Engineer: Let's start with the two chains. The target is an S1 motif domain-containing protein from Cyanophyceae, possibly just one domain of it: MMHPDEVNKRFPRGKKVCGIVCQHRHFGLFVEIPGTDILGLVDTTGYKSTDSYPEIGSEIEVTILQFRDSENPLKRHFRLGVNSAIFSTDI

The binder is an 87-residue minibinder, and this is the starting design: MNREEIRKINIRLAREMIRYLREEDKEGIKRVIREARRLGSDPEFRRALRENGMEDKFLKVKDILEAWPELDKEILIDLLEKFLAQQ

This is the structural model for those sequences.
Amino acid sequence: MMHPDEVNKRFPRGKKVCGIVCQHRHFGLFVEIPGTDILGLVDTTGYKSTDSYPEIGSEIEVTILQFRDSENPLKRHFRLGVNSAIFSTDI
Amino acid sequence: MNREEIRKINIRLAREMIRYLREEDKEGIKRVIREARRLGSDPEFRRALRENGMEDKFLKVKDILEAWPELDKEILIDLLEKFLAQQ
Repeated sequence: MMHPDEVNKRFPRGKKVCGIVCQHRHFGLFVEIPGTDILGLVDTTGYKSTDSYPEIGSEIEVTILQFRDSENPLKRHFRLGVNSAIFSTDI
Repeated sequence: MNREEIRKINIRLAREMIRYLREEDKEGIKRVIREARRLGSDPEFRRALRENGMEDKFLKVKDILEAWPELDKEILIDLLEKFLAQQ
């Protein structure tokens, strides 16, 4: 498990990385960040439905907004940003 | 049940959850989640959601509530406040 100092060194705020969409929720996308065991969350509360979401398994470019550390490693998360262009407009 | 009554239910669930998260009232949190699950399993409520085009809105607030305790209270409150701003 990566130490928080190493996480912040490798994944500073503003860094763009490739993530893999692994779960759709009505409030967000969970995204796997390769090379880590830390999930990312893209906030999608502004969208009316999940119909426009990128497919599970697709690669999307994400921007690190924040690392949310936790004493429980399974609760560690990145907050991620994305370009709205990853959402389909033709559903 | 009409669209406005459903909207008021969604707002109440979100507001109560925010309050319990801020108070760190775990029993209150569990009660709100249990209530959302009860509504989501009620065939009559499900029908009212479909008839009023409110399924996605209800499922959104329910999903946020059910992300406790996986997501921390600051993330959950932020999501719930954004949900409320859209109601």

Where do they meet?

Analyst: The binder uses its helix 4, its helix 5 and the loop between them. On the target, the centre of the site is F27, an exposed aromatic residue. Around it lie H26, F30, L41, T45 and H77, with a charged rim of R25, D43, R68, K75 and R79. In the starting design, the binder's I64, A67, L71 and L79 pack against F27, while its D63, D72, E74, D78 and K82 make salt bridges around the rim. S1 domains are best known for binding RNA, which fits a surface rich in aromatic and basic residues. Everything here, structures and outcomes alike, is computed rather than measured, so real binding could turn out differently.

Engineer: The first change is I64V, in helix 4. I64 packs on the target's F27. Hypothetically, would I64V make this binder worse at binding the target, or better?

Analyst: Worse, by the prediction, so the starting design remains the running best. V64 still packs on F27, and the binder's I75 picks up a contact with the target's H77. Valine is one carbon smaller than isoleucine, so it probably covers the aromatic ring less well.

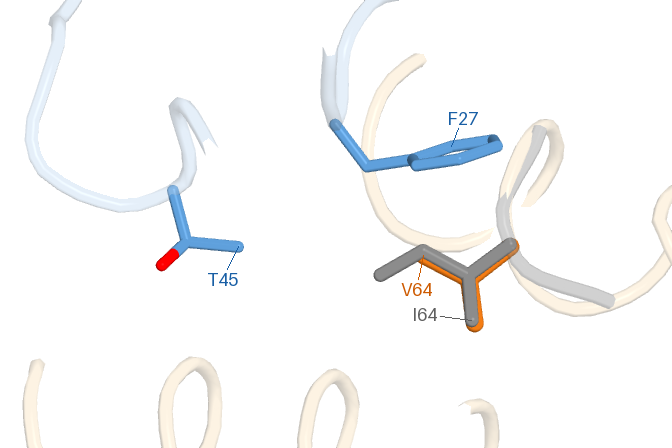
Close-up of I64V, with the old side chain in gray, the new one in orange and the target's F27 and T45 in blue. These views use one predicted model apiece and draw its polar contacts as dashes; the text follows the consensus of the predictions, so the two can differ.

Engineer: Next is I75T, in helix 5. I75 packs on the target's R68. Determine whether binding rises after the change.

Analyst: Yes, it is predicted to rise, and I75T is carried forward into the running best. T75 hydrogen-bonds to the target's H77 and packs on its R79, although the binder's E74 loses its salt bridge with R68. The likely reason is polarity: among histidine and arginine side chains, a hydroxyl can find a partner where isoleucine can't.

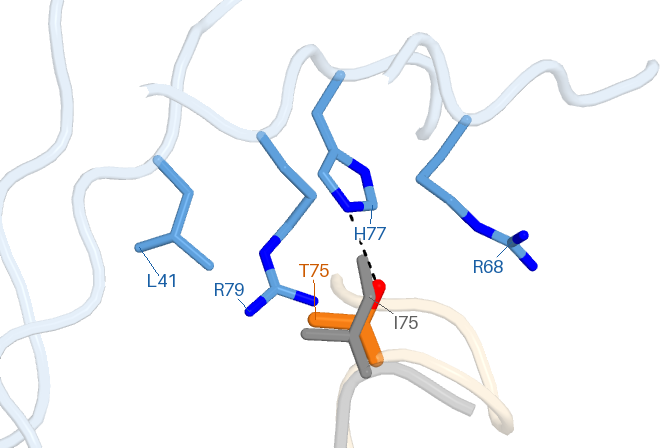
Close-up of I75T beside the target's L41, R68, H77 and R79.

Engineer: Then D42S. D42 is in a loop of the binder and has no steady contact with the target. Say whether the change raises binding.

Analyst: It doesn't; predicted binding is flat, and the running best keeps D42. S42 makes no steady contact either. The model does restore the E74 salt bridge with the target's R68, but with no visible gain. A position this far from the target probably has little direct say.

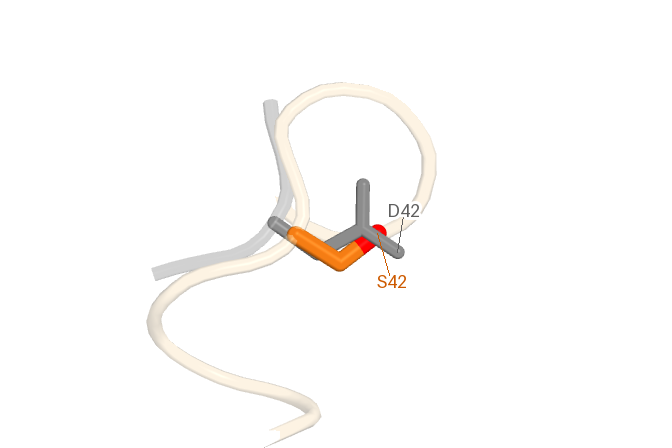
Close-up of D42S, where no target residue is close enough to be drawn.

Engineer: A67G goes back to helix 4, where A67 packs on the target's F27. Does it reduce the binder's affinity for the target?

Analyst: Yes, the predicted reduction is large, and A67 stays. G67 has no steady contact with the target. Contacts thin out elsewhere too: L71 loses H77, T75 loses R79 and K82 loses T45. Glycine has no side chain to offer F27, and it also tends to loosen a helix, so either effect could contribute.

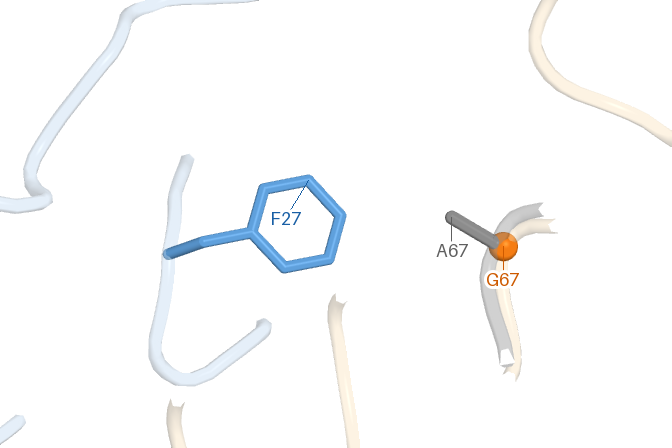
Close-up of A67G facing the target's F27.

Engineer: What about D63Q, one helix turn earlier? D63 forms a salt bridge with the target's R25, hydrogen-bonds to H26 and packs on H26 and F27. Hypothetically, is the binder worse with glutamine there, or better?

Analyst: Neither; the prediction puts it level with the running best, which keeps D63. Q63 gives up the salt bridge and the backbone hydrogen bond to R25. It keeps the hydrogen bonds to H26 and the packing on H26 and F27. That suggests the negative charge matters less here than a polar side chain that can still reach H26.

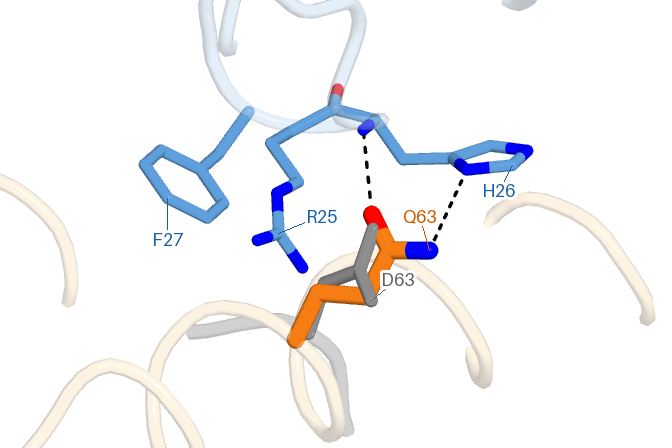
Close-up of D63Q near the target's R25, H26 and F27.

Engineer: Now I64D, at the helix 4 position that packs on the target's F27. Determine whether binding rises.

Analyst: No, it is predicted to fall a long way, and I64 stays. The model doesn't settle on a reliable placement for this variant, so there are no new contacts worth reading. A plausible cause is the charge, since aspartate is a poor substitute for a greasy side chain against an aromatic ring.

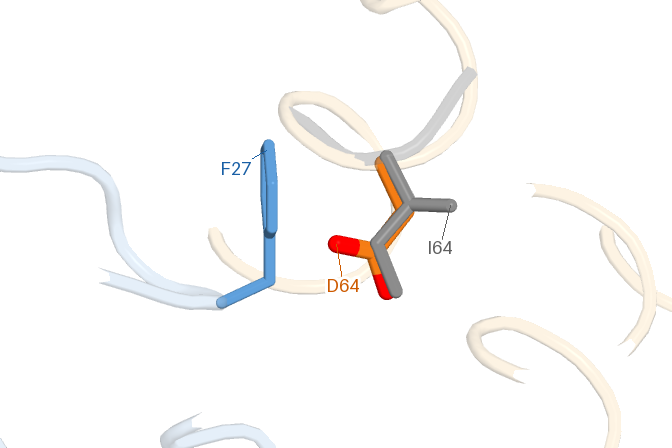
Close-up of I64D, laid onto the earlier design's pose, with the target's F27.

Engineer: The next round joins three changes, R22E/W68Y/E70I. R22 in helix 1 and W68 at the end of helix 4 have no steady contact with the target, and E70 in the loop only grazes K75. Say whether the set raises binding.

Analyst: It does, and by a large predicted margin. All three changes are carried forward, joining I75T in the running best. I70 now packs on the target's F30, and the backbone of Y68 hydrogen-bonds to K75. Their neighbour L71 gains packing on L41 and a backbone hydrogen bond to K75. D63 loses its bonds to R25, evidently at no great cost. Swapping a charged side chain for a greasy one beside F30 is a likely contributor, but the three came together, so the credit can't be divided. E22 still touches nothing on the target.

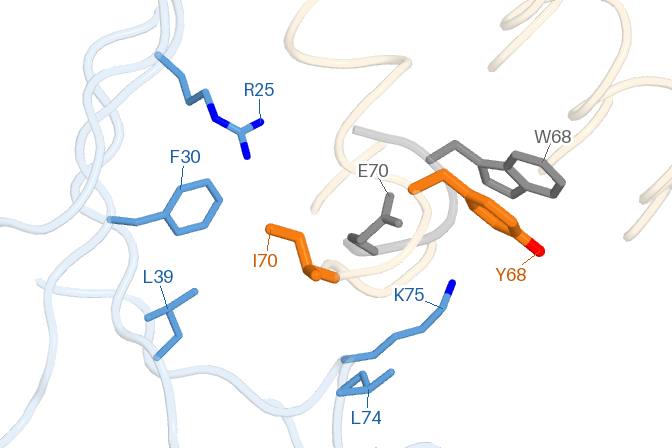
Close-up of E70I and W68Y near the target's R25, F30, L39, L74 and K75.

Engineer: On that new background comes D72T, in the same loop. D72 packs on the target's R68 and forms a salt bridge with it. Does the change reduce the binder's affinity?

Analyst: No, predicted affinity stays about where it is, and the running best keeps D72. T72 packs on R68, K75 and H77. The salt bridge goes, but T75 and D78 both form new bonds to R68. A small polar residue seems to be tolerated here even without the charge.

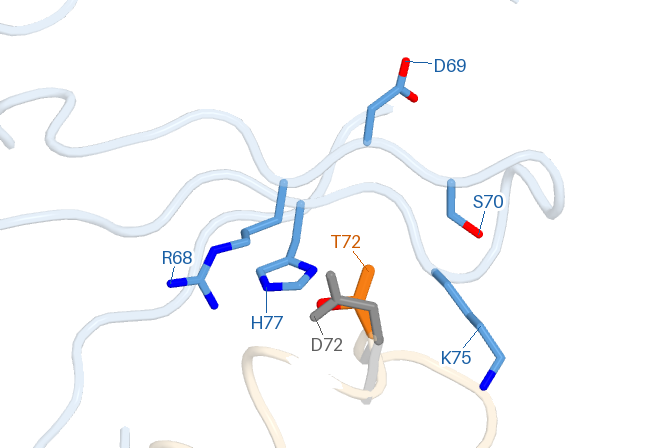
Close-up of D72T among the target's R68, D69, S70, K75 and H77.

Engineer: N10Q is in helix 1, where N10 has no steady contact with the target. Hypothetically, better or worse?

Analyst: Neither, according to the prediction, and N10 stays. Q10 doesn't reach the target either, and the swap is mild: one polar amide for a slightly longer one.

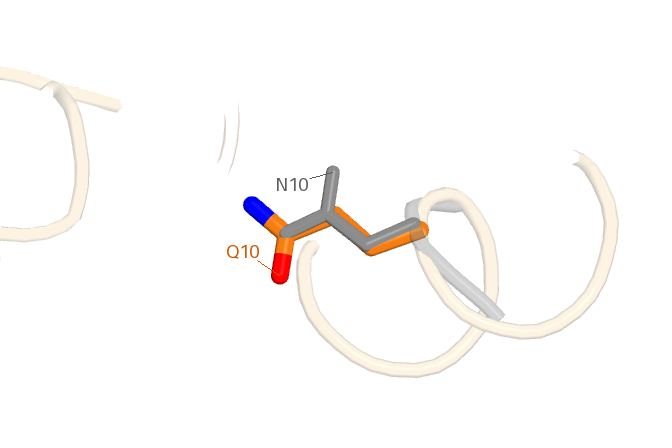
Close-up of N10Q, where no target residue is close enough to be drawn.

Engineer: I64D comes up again, this time on the improved background. I64 still packs on the target's F27. Determine whether binding rises now.

Analyst: No, it is again predicted to fall sharply, and I64 stays. As before, the model gives no dependable placement. The changes gained since the first attempt don't rescue a charge at this spot.

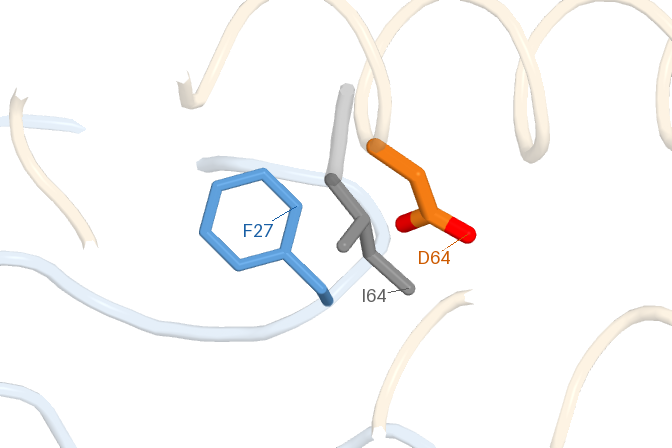
Close-up of I64D on the later background, with the target's F27.

Engineer: Another joint round: I64L/L71I/D72E. I64 packs on the target's F27. L71 packs on F27, F30, L41 and H77, and its backbone hydrogen-bonds to K75. D72 holds R68. Say whether the set raises binding.

Analyst: It doesn't; it lowers it in the prediction, and none of the three is kept. L64 still packs on F27, but I71 keeps only F27 and F30. E72 holds its salt bridge with R68 and adds contacts with S70 and K75, while E74 loses its own bridge to R68. Each swap is conservative in polarity, so the shape of the side chains may be what matters, but the round can't say which change does the harm.

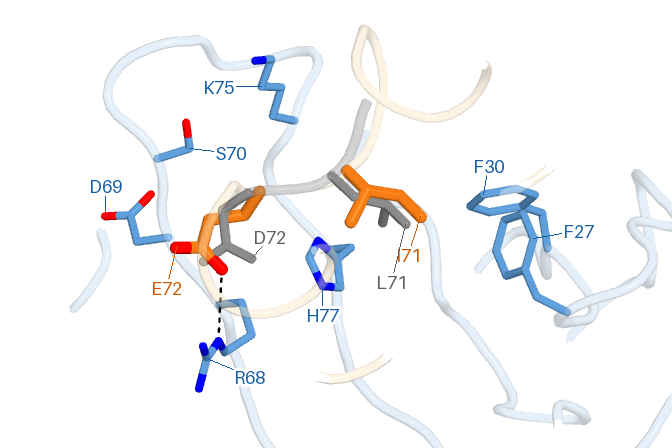
Close-up of L71I and D72E near the target's F27, F30, R68, D69, S70, K75 and H77.

Engineer: L71T tests that loop position alone. L71 has the same four packing partners on the target, plus the backbone bond to K75. Does threonine reduce affinity?

Analyst: Yes, by a large predicted amount, so L71 stays. T71 has no steady contact with the target. The neighbours slip as well: Y68 loses its bond to K75 and I70 loses F30. Threonine is smaller and more polar than leucine, which probably leaves this greasy pocket unfilled.

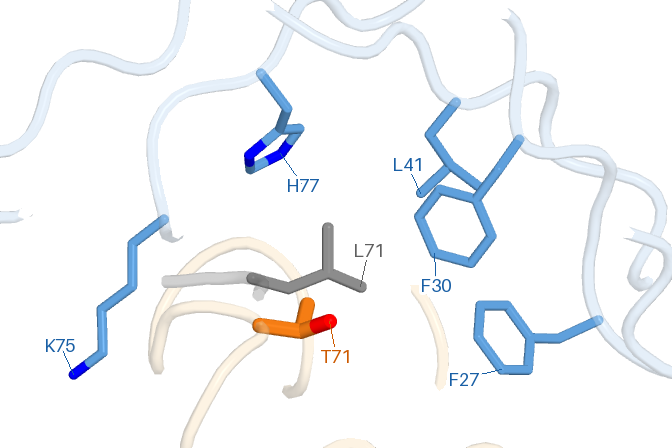
Close-up of L71T near the target's F27, F30, L41, K75 and H77.

Engineer: L59K is at the edge, in helix 4, where L59 packs on the target's H26. Would it make the binder worse, hypothetically, or better?

Analyst: Neither; predicted binding holds level, and L59 stays in the running best. K59 also packs on H26. Lysine's long carbon chain can probably stand in for leucine here, with its charged end left in water.

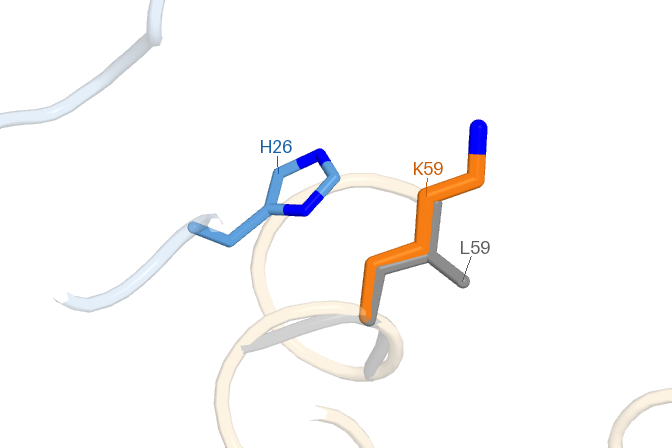
Close-up of L59K beside the target's H26.

Engineer: D72Y returns to the loop residue that packs on the target's R68 and forms a salt bridge with it. Determine whether binding rises.

Analyst: No, a steep fall is predicted, and D72 stays. Y72 makes only faint contact with R68 and its surroundings. L71 loses its backbone bond to K75, and E74 loses its bridge to R68. Since the small threonine is tolerated here, tyrosine's bulk is the likelier problem than the missing charge.

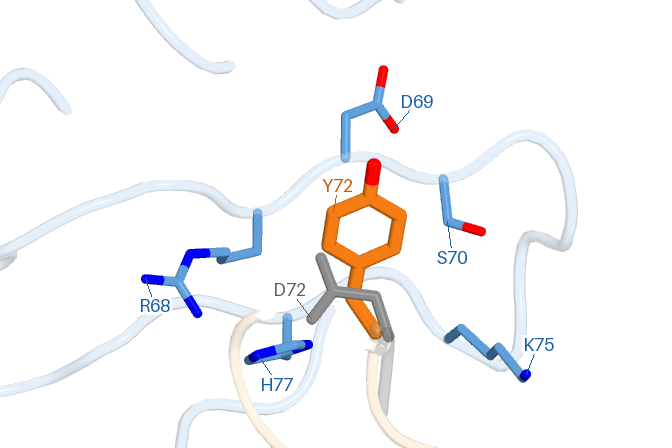
Close-up of D72Y among the target's R68, D69, S70, K75 and H77.

Engineer: Next, D63F/L71Y/F83K together. D63 hydrogen-bonds to the target's H26 and packs on R25, H26 and F27. L71 fills its greasy pocket, and F83 in helix 5 merely brushes T45. Say whether the set raises binding.

Analyst: It doesn't; it is predicted to lower it severely, and all three are dropped. The model finds no trustworthy placement, so the contacts explain nothing directly. Two bulky aromatics in a close-packed region are a reasonable suspicion, but the changes can't be separated.

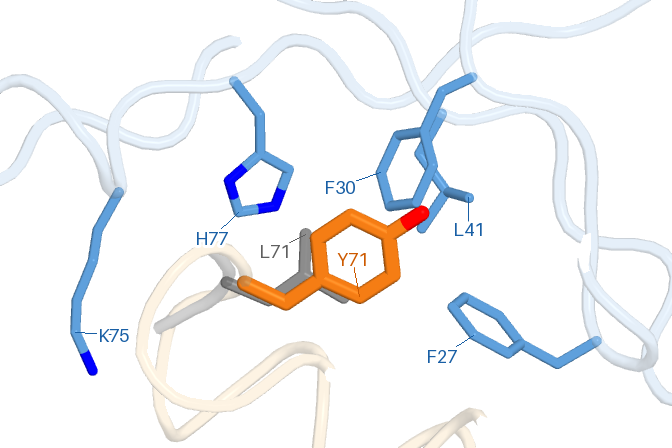
Close-up of L71Y, laid onto the earlier design's pose, with the target's F27, F30, L41, K75 and H77.

Engineer: K82A, in helix 5. K82 forms a salt bridge with the target's D43 and packs on T45, though it sits close to R79, which has the same charge. Does alanine reduce affinity?

Analyst: Yes, it is predicted to reduce it, and K82 stays. A82 still packs on T45, but nothing replaces the bridge to D43. The bridges from D72 and E74 to R68 disappear too, while T75 and D78 form new bonds there. Losing the positive charge opposite D43 is the simplest explanation.

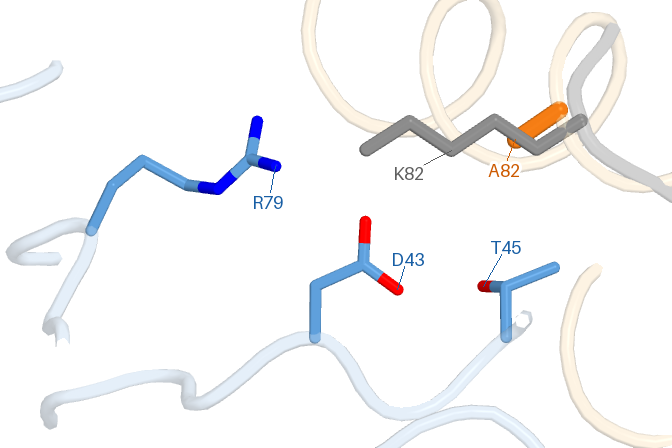
Close-up of K82A near the target's D43, T45 and R79.

Engineer: Last, Y68D/I70R/D78H. The backbone of Y68 bonds to the target's K75, I70 packs on F30, and D78 forms a salt bridge with R79. Better or worse, hypothetically?

Analyst: Far worse, in the prediction, so the running best stands. D68 forms a salt bridge with R25 and packs on F30. R70 still packs on F30 and bonds to Q23, but sits near R25, which has the same charge. H78 keeps only a hydrogen bond and packing on R79. K60 and A67 both lose F27. New polar contacts evidently don't make up for the loss, though the blame can't be assigned to one change.

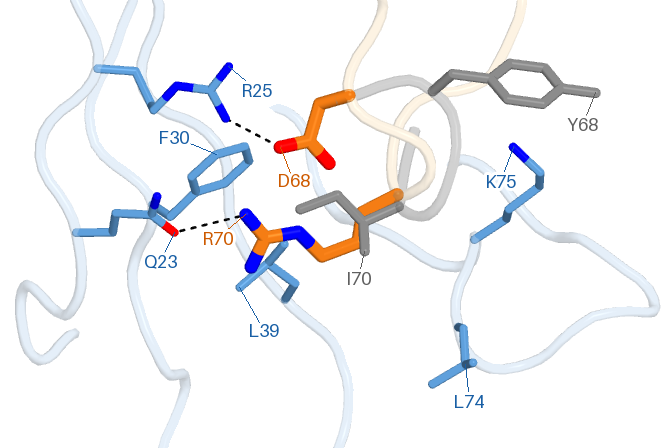
Close-up of I70R and Y68D near the target's Q23, R25, F30, L39, L74 and K75.

Engineer: So which design is the overall best?

Analyst: The one carrying I75T and R22E/W68Y/E70I, predicted to bind far better than the starting design: MNREEIRKINIRLAREMIRYLEEEDKEGIKRVIREARRLGSDPEFRRALRENGMEDKFLKVKDILEAYPILDKETLIDLLEKFLAQQ

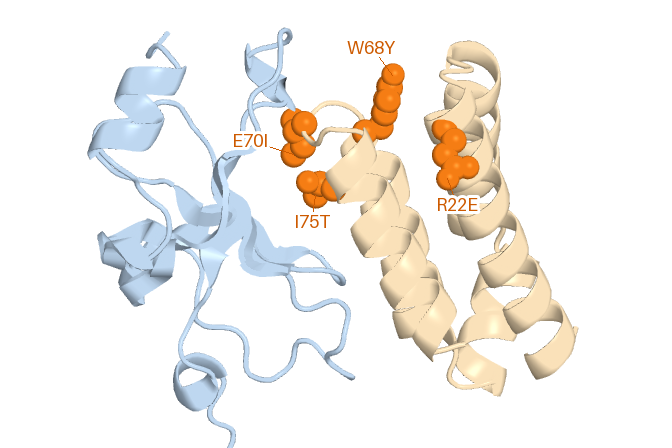
The whole final complex, with the target in pale blue, the binder in pale orange and the side chains that differ from the start as orange spheres.

Engineer: What does this target want from a binder, then?

Analyst: The predictions favor a greasy core around the target's F27. At 64 they favor isoleucine: valine alone is worse, aspartate fails on both backgrounds, and leucine appears only in a losing set. At 67 they favor alanine over glycine. At 71 leucine looks close to essential, since threonine alone is very costly, and isoleucine and tyrosine each appear in sets that lose.

Next to that core, a greasy residue at 70, facing F30, looks promising, with tyrosine at 68. Both arrive in a winning set and leave in a losing one, so their separate shares remain unknown.

Around the rim, polarity and size count for more than any single salt bridge. Position 63 accepts aspartate or glutamine, both of which reach H26. Position 72 accepts aspartate or threonine but not tyrosine. Threonine at 75 suits H77 and R79 better than isoleucine does. Lysine at 82 is worth keeping opposite D43. Position 59 takes leucine or lysine, and the changes tried at 10 and 42, away from the target, make no difference.

What to avoid is a charge against F27, a gap or a polar swap in the core, and a bulky ring at 72.